Interviewer: The target is a type II toxin-antitoxin system RelE/ParE family toxin from Epilithonimonas sp.: MYIELSFQALQDIEEILEYYSRINQKLPTKFLERIEEAKSRIVNSELGFEIKYKTVRTVLLKQFPYHLHYVLKDDNIIIIAVLHSRINPKTYLY

The starting binder is a nanobody: QVQLQESGGGLVQPGGSLRLSCAASGTNSPILILGWYRQAPGKERELVASIYVTKTTKYAESVEGRFTISRDNVKNTLYLQMNSLKPEDTAMYYCRDEVRKSWGQGTQVTVSS

Predicted starting complex, target first:
Amino acid sequence: MYIELSFQALQDIEEILEYYSRINQKLPTKFLERIEEAKSRIVNSELGFEIKYKTVRTVLLKQFPYHLHYVLKDDNIIIIAVLHSRINPKTYLY
Amino acid sequence: QVQLQESGGGLVQPGGSLRLSCAASGTNSPILILGWYRQAPGKERELVASIYVTKTTKYAESVEGRFTISRDNVKNTLYLQMNSLKPEDTAMYYCRDEVRKSWGQGTQVTVSS
Repeated sequence: MYIELSFQALQDIEEILEYYSRINQKLPTKFLERIEEAKSRIVNSELGFEIKYKTVRTVLLKQFPYHLHYVLKDDNIIIIAVLHSRINPKTYLY
Repeated sequence: QVQLQESGGGLVQPGGSLRLSCAASGTNSPILILGWYRQAPGKERELVASIYVTKTTKYAESVEGRFTISRDNVKNTLYLQMNSLKPEDTAMYYCRDEVRKSWGQGTQVTVSS
């Protein structure tokens, strides 16, 4: 099962990394470590699940107030956005 | 776990160029932070350049302007274009996954007249 990052998810990540780099130069790496950990939880939770088109799912990052928003497509996971936990989008760009 | 394999090292004259590659396998997604390190005989391993999955880069002062790090997120491949090479660039060069802290086996770069 492969995990892809959409163009919008990469733009979200870039903005977040820039924000944290202005606070502490070590935070961007820590943020990306939390993304890698969350990707593992997605893979583990989605093993054996029935695929449902058009359903966006989320996972909360540890230690950071952000969710990964993702869809399941065929045998792949596509992370379509990385958003602050206070944001509840009605539509996604991907 | 992730496996990293460097290639592209060799012997080159001062002022010459080399392009290093690092192929990553054993992962199901793009590596989030990749780096090039080098170690000359009798010295500690030092960071040369790093690059995020977003393509943001960082360089050591000693190589800035001469080396260019880049990556292909689809192939999970890291590159280092090394221009204007100097004898002091002679070292074993290593690729690293910075999040997983995994190392490649290294490729030798020798700059000698």

Where do they meet?

Designer: Mostly on the target's helices, which offer hydrophobic Leu10, Ile13, Leu17, Leu32 and Ile35 alongside charged Glu14, Glu33, Glu36 and Lys39. The binder's CDR1 loop reaches from the strand at target Tyr2 and Ile3 to the helix carrying target Leu32. CDR2 covers the stretch from target Leu10 to Leu17, and CDR3 meets target Glu33 and Glu36. Numbering is sequential along each chain, with no antibody scheme. Every structure and binding outcome here is computed, not measured.

Interviewer: What happens with binder Thr27 to Ile and Tyr52 to Phe?

Designer: Predicted affinity falls sharply, so the starting design remains the template, the best design so far on which edits are made. Thr27 in CDR1 only grazes target Tyr2, while Tyr52 in CDR2 rests against target Leu17, Pro28 and Leu32. Both edits remove a hydroxyl, but the variant has no reliable placement to show whether either loss matters.

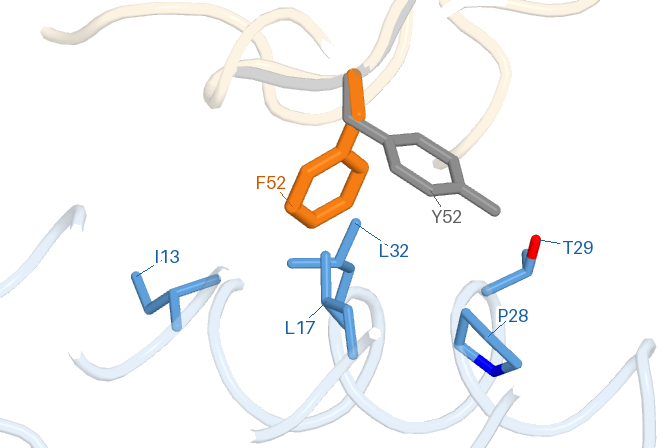
Tyr52 to Phe is overlaid on the earlier pose near target Leu17, Pro28 and Leu32, with the old side chain gray, the new one orange and target residues blue. Here and below, any dashes link polar atoms that lie close in one sampled model; the text goes by what most predictions agree on, which may be fewer bonds.

Interviewer: And Ile33 to Leu, in CDR1?

Designer: Computed binding goes up, and this variant becomes the template. Ile33 sits against target Thr29 and Leu32, whereas leucine only brushes them, so the contacts don't explain the gain. Leucine is similarly hydrophobic but branches farther from the backbone, which may suit the loop better.

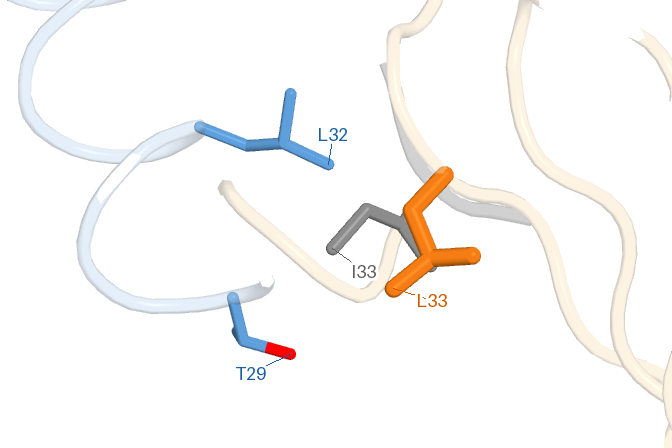
Ile33 to Leu is shown beside target Thr29 and Leu32.

Interviewer: What about Arg100 to Lys, in CDR3?

Designer: Predicted affinity is essentially unchanged, and the template keeps arginine. Either side chain lies against target Glu36 and forms a salt bridge with it. That suggests a positive charge on a long, flexible arm matters more than the exact group carrying it.

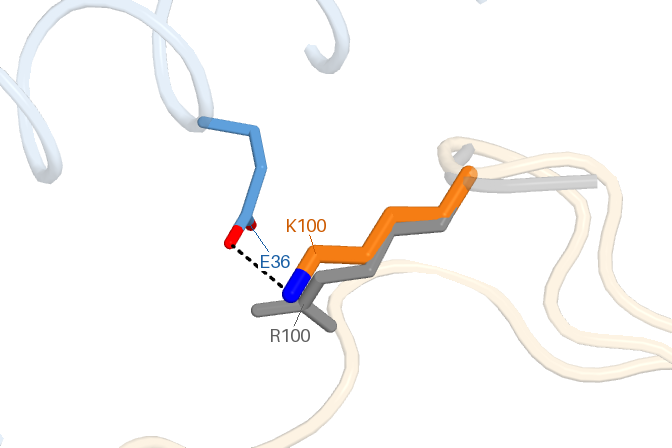
Arg100 to Lys is shown with target Glu36.

Interviewer: How does Leu33 to Tyr fare with Tyr52 to Glu?

Designer: The pair is expected to reduce affinity and is not kept. The binder adopts a different pose. Position 33 leaves target Thr29 and Leu32 for a faint contact with Leu10, while position 52 trades target Leu17 and Leu32 for a salt bridge with Lys39. That new bridge apparently cannot make up for the lost arrangement.

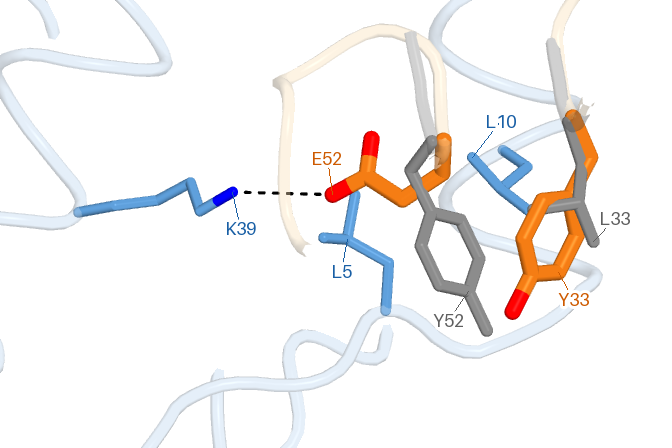
Tyr52 to Glu and Leu33 to Tyr appear near target Leu5, Leu10 and Lys39, with the old binder overlaid on the new pose.

Interviewer: Suppose CDR1 takes Ser29 to Arg and Leu32 to Phe.

Designer: Computed binding goes far down, leaving the template as it is. Ser29 fits against target Ile3 and hydrogen-bonds to Lys39, and binder Leu32 nestles among target Leu32, Ile35 and Glu36. No convincing complex emerges for the variant. Arginine could be repelled by the lysine, and phenylalanine could crowd the helix, but their effects can't be separated.

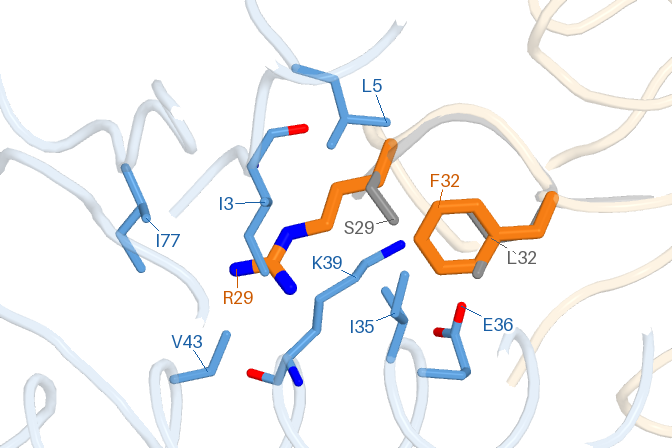
Leu32 to Phe and Ser29 to Arg are overlaid on the earlier pose near target Ile3, Ile35, Glu36 and Lys39.

Interviewer: What comes of Leu33 to Gly with Thr56 to Arg?

Designer: Predicted affinity holds about level, so neither edit is carried forward. Glycine gives up the light contacts with target Thr29 and Leu32. In CDR2, Thr56 hardly reaches target Glu14, but arginine forms salt bridges with Glu14 and Glu18. Binder Tyr52 also gains contact with target Pro28 and a hydrogen bond to Thr29, and binder Thr54 gains one to target Glu14. Those gains may be offset by a floppier CDR1, or may simply be worth little.

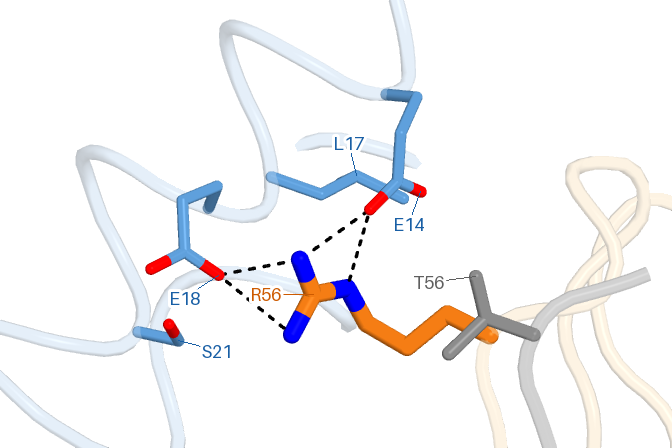
Thr56 to Arg is shown with target Glu14, Leu17, Glu18 and Ser21.

Interviewer: And Tyr52 to Lys by itself?

Designer: Predicted affinity decreases steeply, and tyrosine stays. Its ring covers target Leu17 and Leu32 in the template, while the lysine variant cannot be placed with confidence. A flexible, charged side chain is probably a poor substitute for a broad ring on that hydrophobic patch.

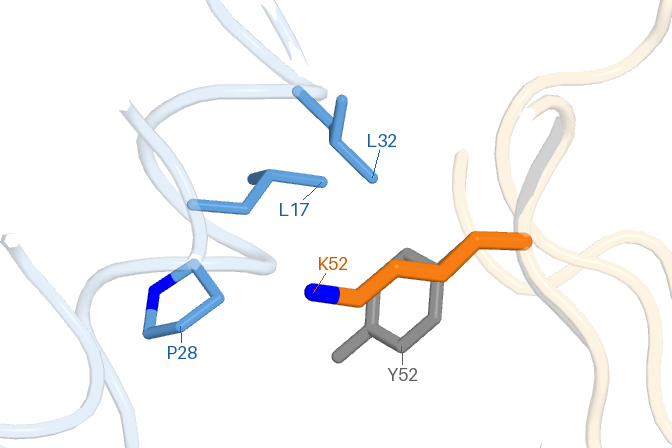
Tyr52 to Lys is overlaid on the earlier pose beside target Leu17, Pro28 and Leu32.

Interviewer: What do Leu33 to Arg and Thr56 to Tyr do?

Designer: Together they are expected to hurt badly, and both are dropped. Arg33 hydrogen-bonds to target Thr29, replacing leucine's light touch on Thr29 and Leu32. Tyr56 has no consistent partner, where threonine skims target Glu14. Putting a charge beside target Leu32 may cost more than the hydrogen bond returns, though the tyrosine could also contribute.

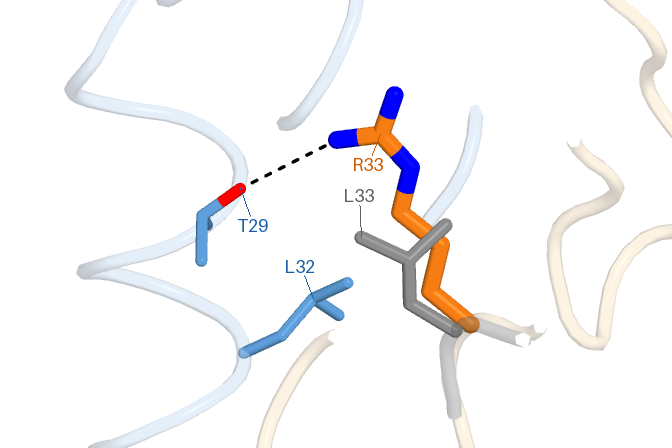
Leu33 to Arg is shown beside target Thr29 and Leu32.

Interviewer: How about Ser29 to Asp with Tyr52 to Gly?

Designer: There is a large fall in predicted affinity, so the template stands. Aspartate might seem a natural partner for target Lys39, which serine hydrogen-bonds to, but the variant has no dependable pose. Glycine removes the whole ring from target Leu17 and Leu32, which could mask anything the aspartate does.

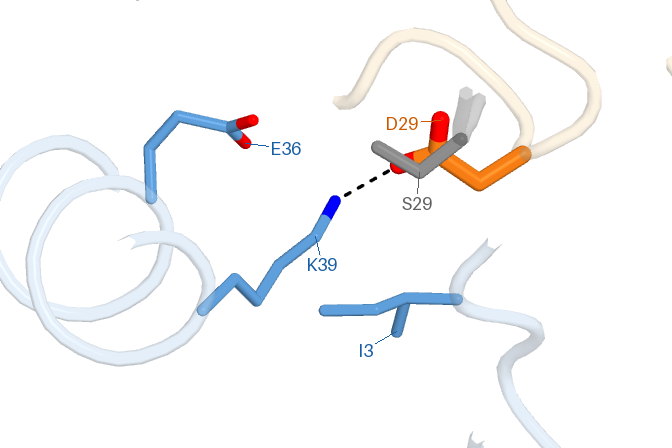
Ser29 to Asp is shown with target Ile3, Glu36 and Lys39.

Interviewer: Take Asn28 to Gln in CDR1 and Val53 to Lys in CDR2.

Designer: Computed binding drops a long way, and neither is kept. Asn28 hydrogen-bonds to the backbone of target Met1, leans on Tyr2 and pairs backbone to backbone with Ile3. Val53 meets target Leu10. The variant's placement is uncertain. Glutamine's extra length may disturb the fit along the strand, or lysine may sit poorly against the leucine.

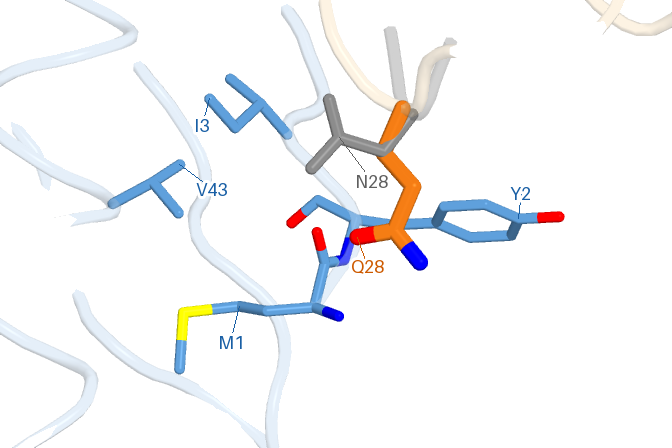
Asn28 to Gln is overlaid on the earlier pose near target Met1, Tyr2, Ile3 and Val43.

Interviewer: What is the effect of Val99 to Tyr, in CDR3?

Designer: It is expected to reduce affinity greatly, so valine remains. Val99 tucks against target Leu32, Glu33 and Glu36, and with tyrosine there is no clear binding arrangement. The likely reason is size, since a space against the helix that suits valine may not hold an aromatic ring.

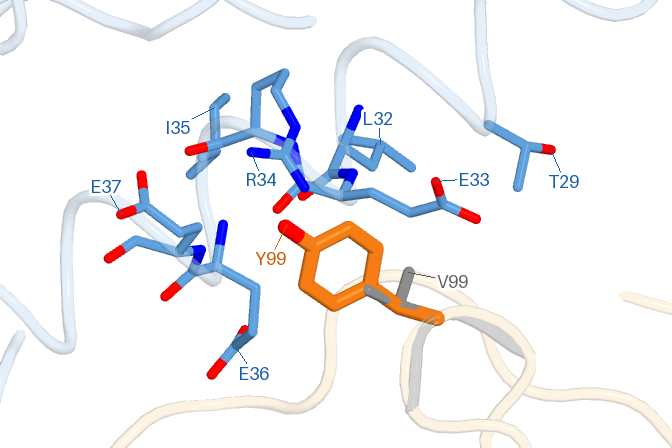
Val99 to Tyr is overlaid on the earlier pose near target Leu32, Glu33 and Glu36.

Interviewer: And Ser29 to Tyr alone?

Designer: Predicted affinity falls heavily, and the template keeps serine. The fit against target Ile3 and the hydrogen bond to Lys39 give way to an unreliable pose. Tyrosine also has a hydroxyl, but carries it much farther out on a ring that probably lacks room here.

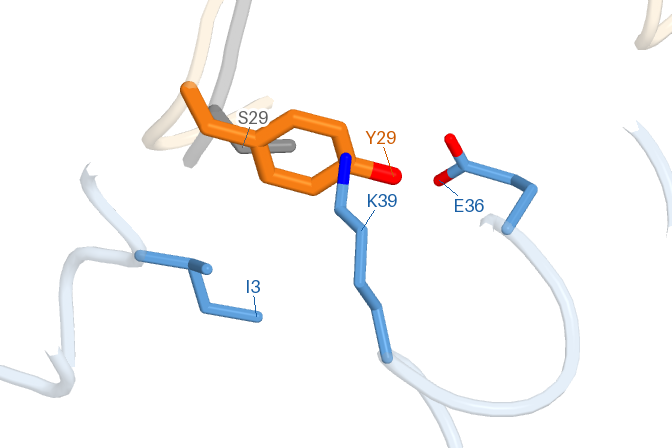
Ser29 to Tyr is overlaid on the earlier pose beside target Ile3, Glu36 and Lys39.

Interviewer: What about Ser29 to Gly with Tyr52 to Phe?

Designer: Computed binding goes down sharply, and the variant is set aside. Phe52 still covers target Leu17 and Leu32. Gly29 loses the hydrogen bond to target Lys39 and only brushes Tyr2 and Ile3, while neighbouring binder Asn28 loses its hold on target Met1 and Tyr2. That points toward a loosened CDR1. Still, Phe52 also appears in the earlier variant with Ile27, so it can't be assumed harmless.

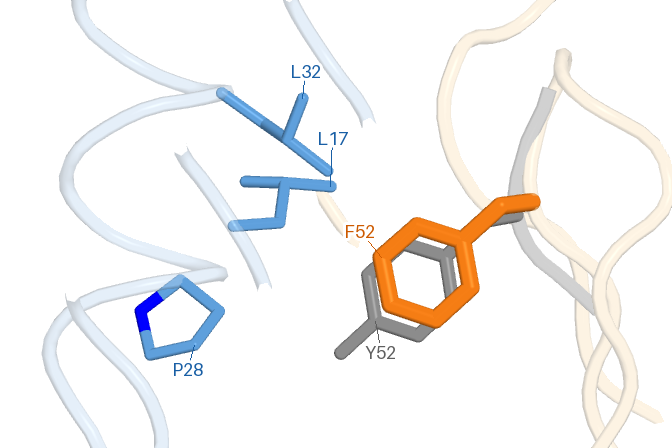
Tyr52 to Phe is shown with target Leu17, Pro28 and Leu32.

Interviewer: How do Ile31 to Pro in CDR1 and Glu98 to Asp in CDR3 fare?

Designer: Predicted affinity increases, and both join Leu33 in the template. Position 31 has no steady target contact before or after. Glu98 has none either, and Asp98 only just reaches target Thr29. Elsewhere, binder Val53 gains contact with target Leu5. The effect may be indirect, perhaps through proline stiffening its loop, but neither edit can be credited alone.

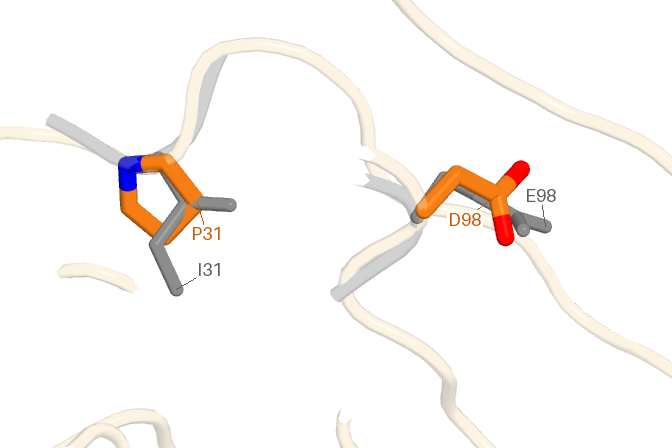
Glu98 to Asp and Ile31 to Pro are shown with no target residue near enough to draw.

Interviewer: What happens with Ser29 to Ala and Asp98 to Tyr?

Designer: They are expected to hurt a great deal and are not adopted. Alanine lacks the hydroxyl that serine offers target Lys39, and tyrosine adds bulk where Asp98 grazes target Thr29. Either could explain why the variant finds no well-defined position on the target.

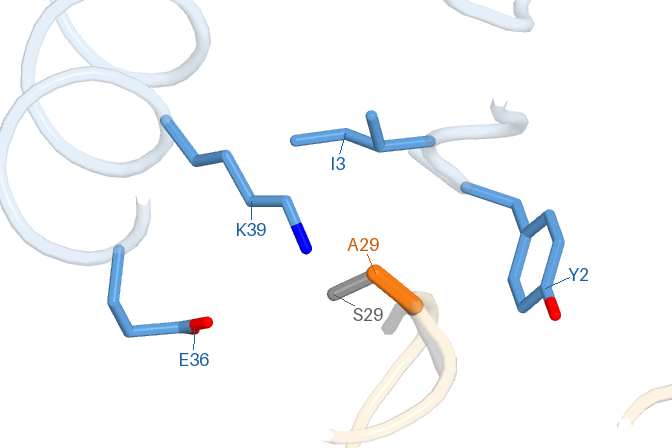
Ser29 to Ala is overlaid on the earlier pose near target Tyr2, Ile3, Glu36 and Lys39.

Interviewer: And Arg100 to Lys on this template?

Designer: Computed binding again stays about the same, and arginine is retained. Lysine preserves both the packing and the salt bridge with target Glu36, so the two look interchangeable even with Asp98 nearby in the loop.

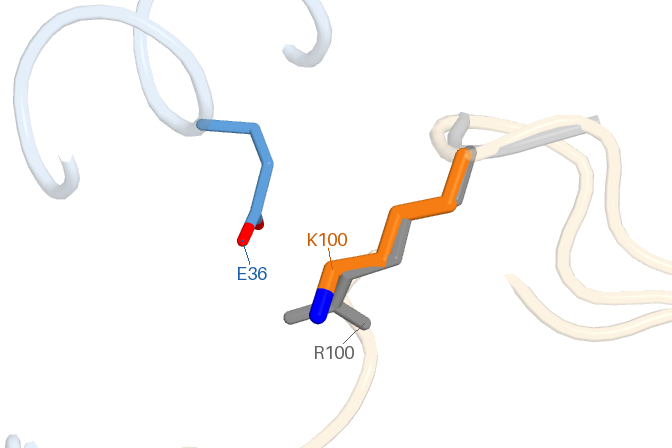
Arg100 to Lys appears beside target Glu36.

Interviewer: What about Arg100 to Asn with Lys101 to Tyr?

Designer: Predicted affinity decreases markedly, so the template is unchanged. Arg100 forms a salt bridge with target Glu36, and Lys101 forms one with target Glu33. The variant removes both charges from CDR3 and yields no trustworthy pose. Charge pairing along this acidic face probably matters, though each residue's share is unknown.

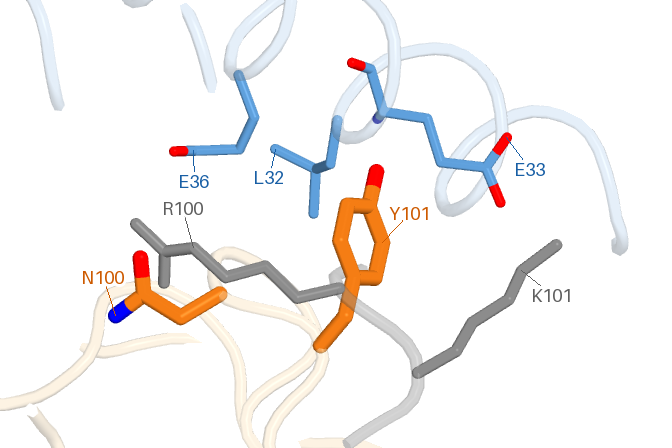
Lys101 to Tyr and Arg100 to Asn are shown with target Leu32, Glu33 and Glu36.

Interviewer: Which design comes out best overall?

Designer: The one carrying Ile31 to Pro, Ile33 to Leu and Glu98 to Asp: QVQLQESGGGLVQPGGSLRLSCAASGTNSPPLLLGWYRQAPGKERELVASIYVTKTTKYAESVEGRFTISRDNVKNTLYLQMNSLKPEDTAMYYCRDDVRKSWGQGTQVTVSS

Its computed binding is far better than the starting design's, and the predicted interface is moderately confident.

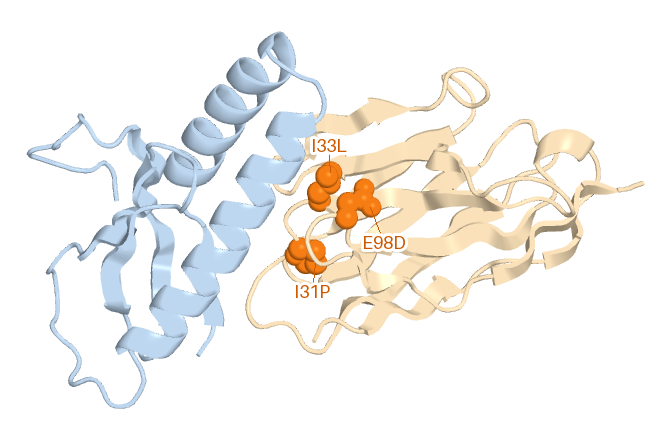
The whole final complex shows the target in pale blue, the binder in pale orange and side chains that differ from the start as orange spheres.

Interviewer: So what does this target want from a binder?

Designer: In CDR1, the predictions favor Asn28 along the target's N-terminal strand and a small hydrogen-bonding serine at 29, between target Ile3 and Lys39. They favor hydrophobic cover on the helices, with binder Leu32 against target Leu32 and Ile35, and the ring of binder Tyr52 over target Leu17 and Leu32. Binder Val53 meets target Leu5 and Leu10, and binder Thr54 lies against target Leu10, Ile13 and Glu14. In CDR3, they favor a compact Val99 followed by positive charges, arginine or lysine at 100 for target Glu36 and lysine at 101 for target Glu33.

The predicted gains come from modest edits at positions with little direct contact: Leu33, and Pro31 together with Asp98. New salt bridges or hydrogen bonds do not guarantee a gain. The clearest things to avoid are bulky tyrosine at 29 or 99 and lysine at 52. Paired edits also argue, less directly, against other replacements of Ser29 or Tyr52 and against stripping the positive charges from 100 and 101.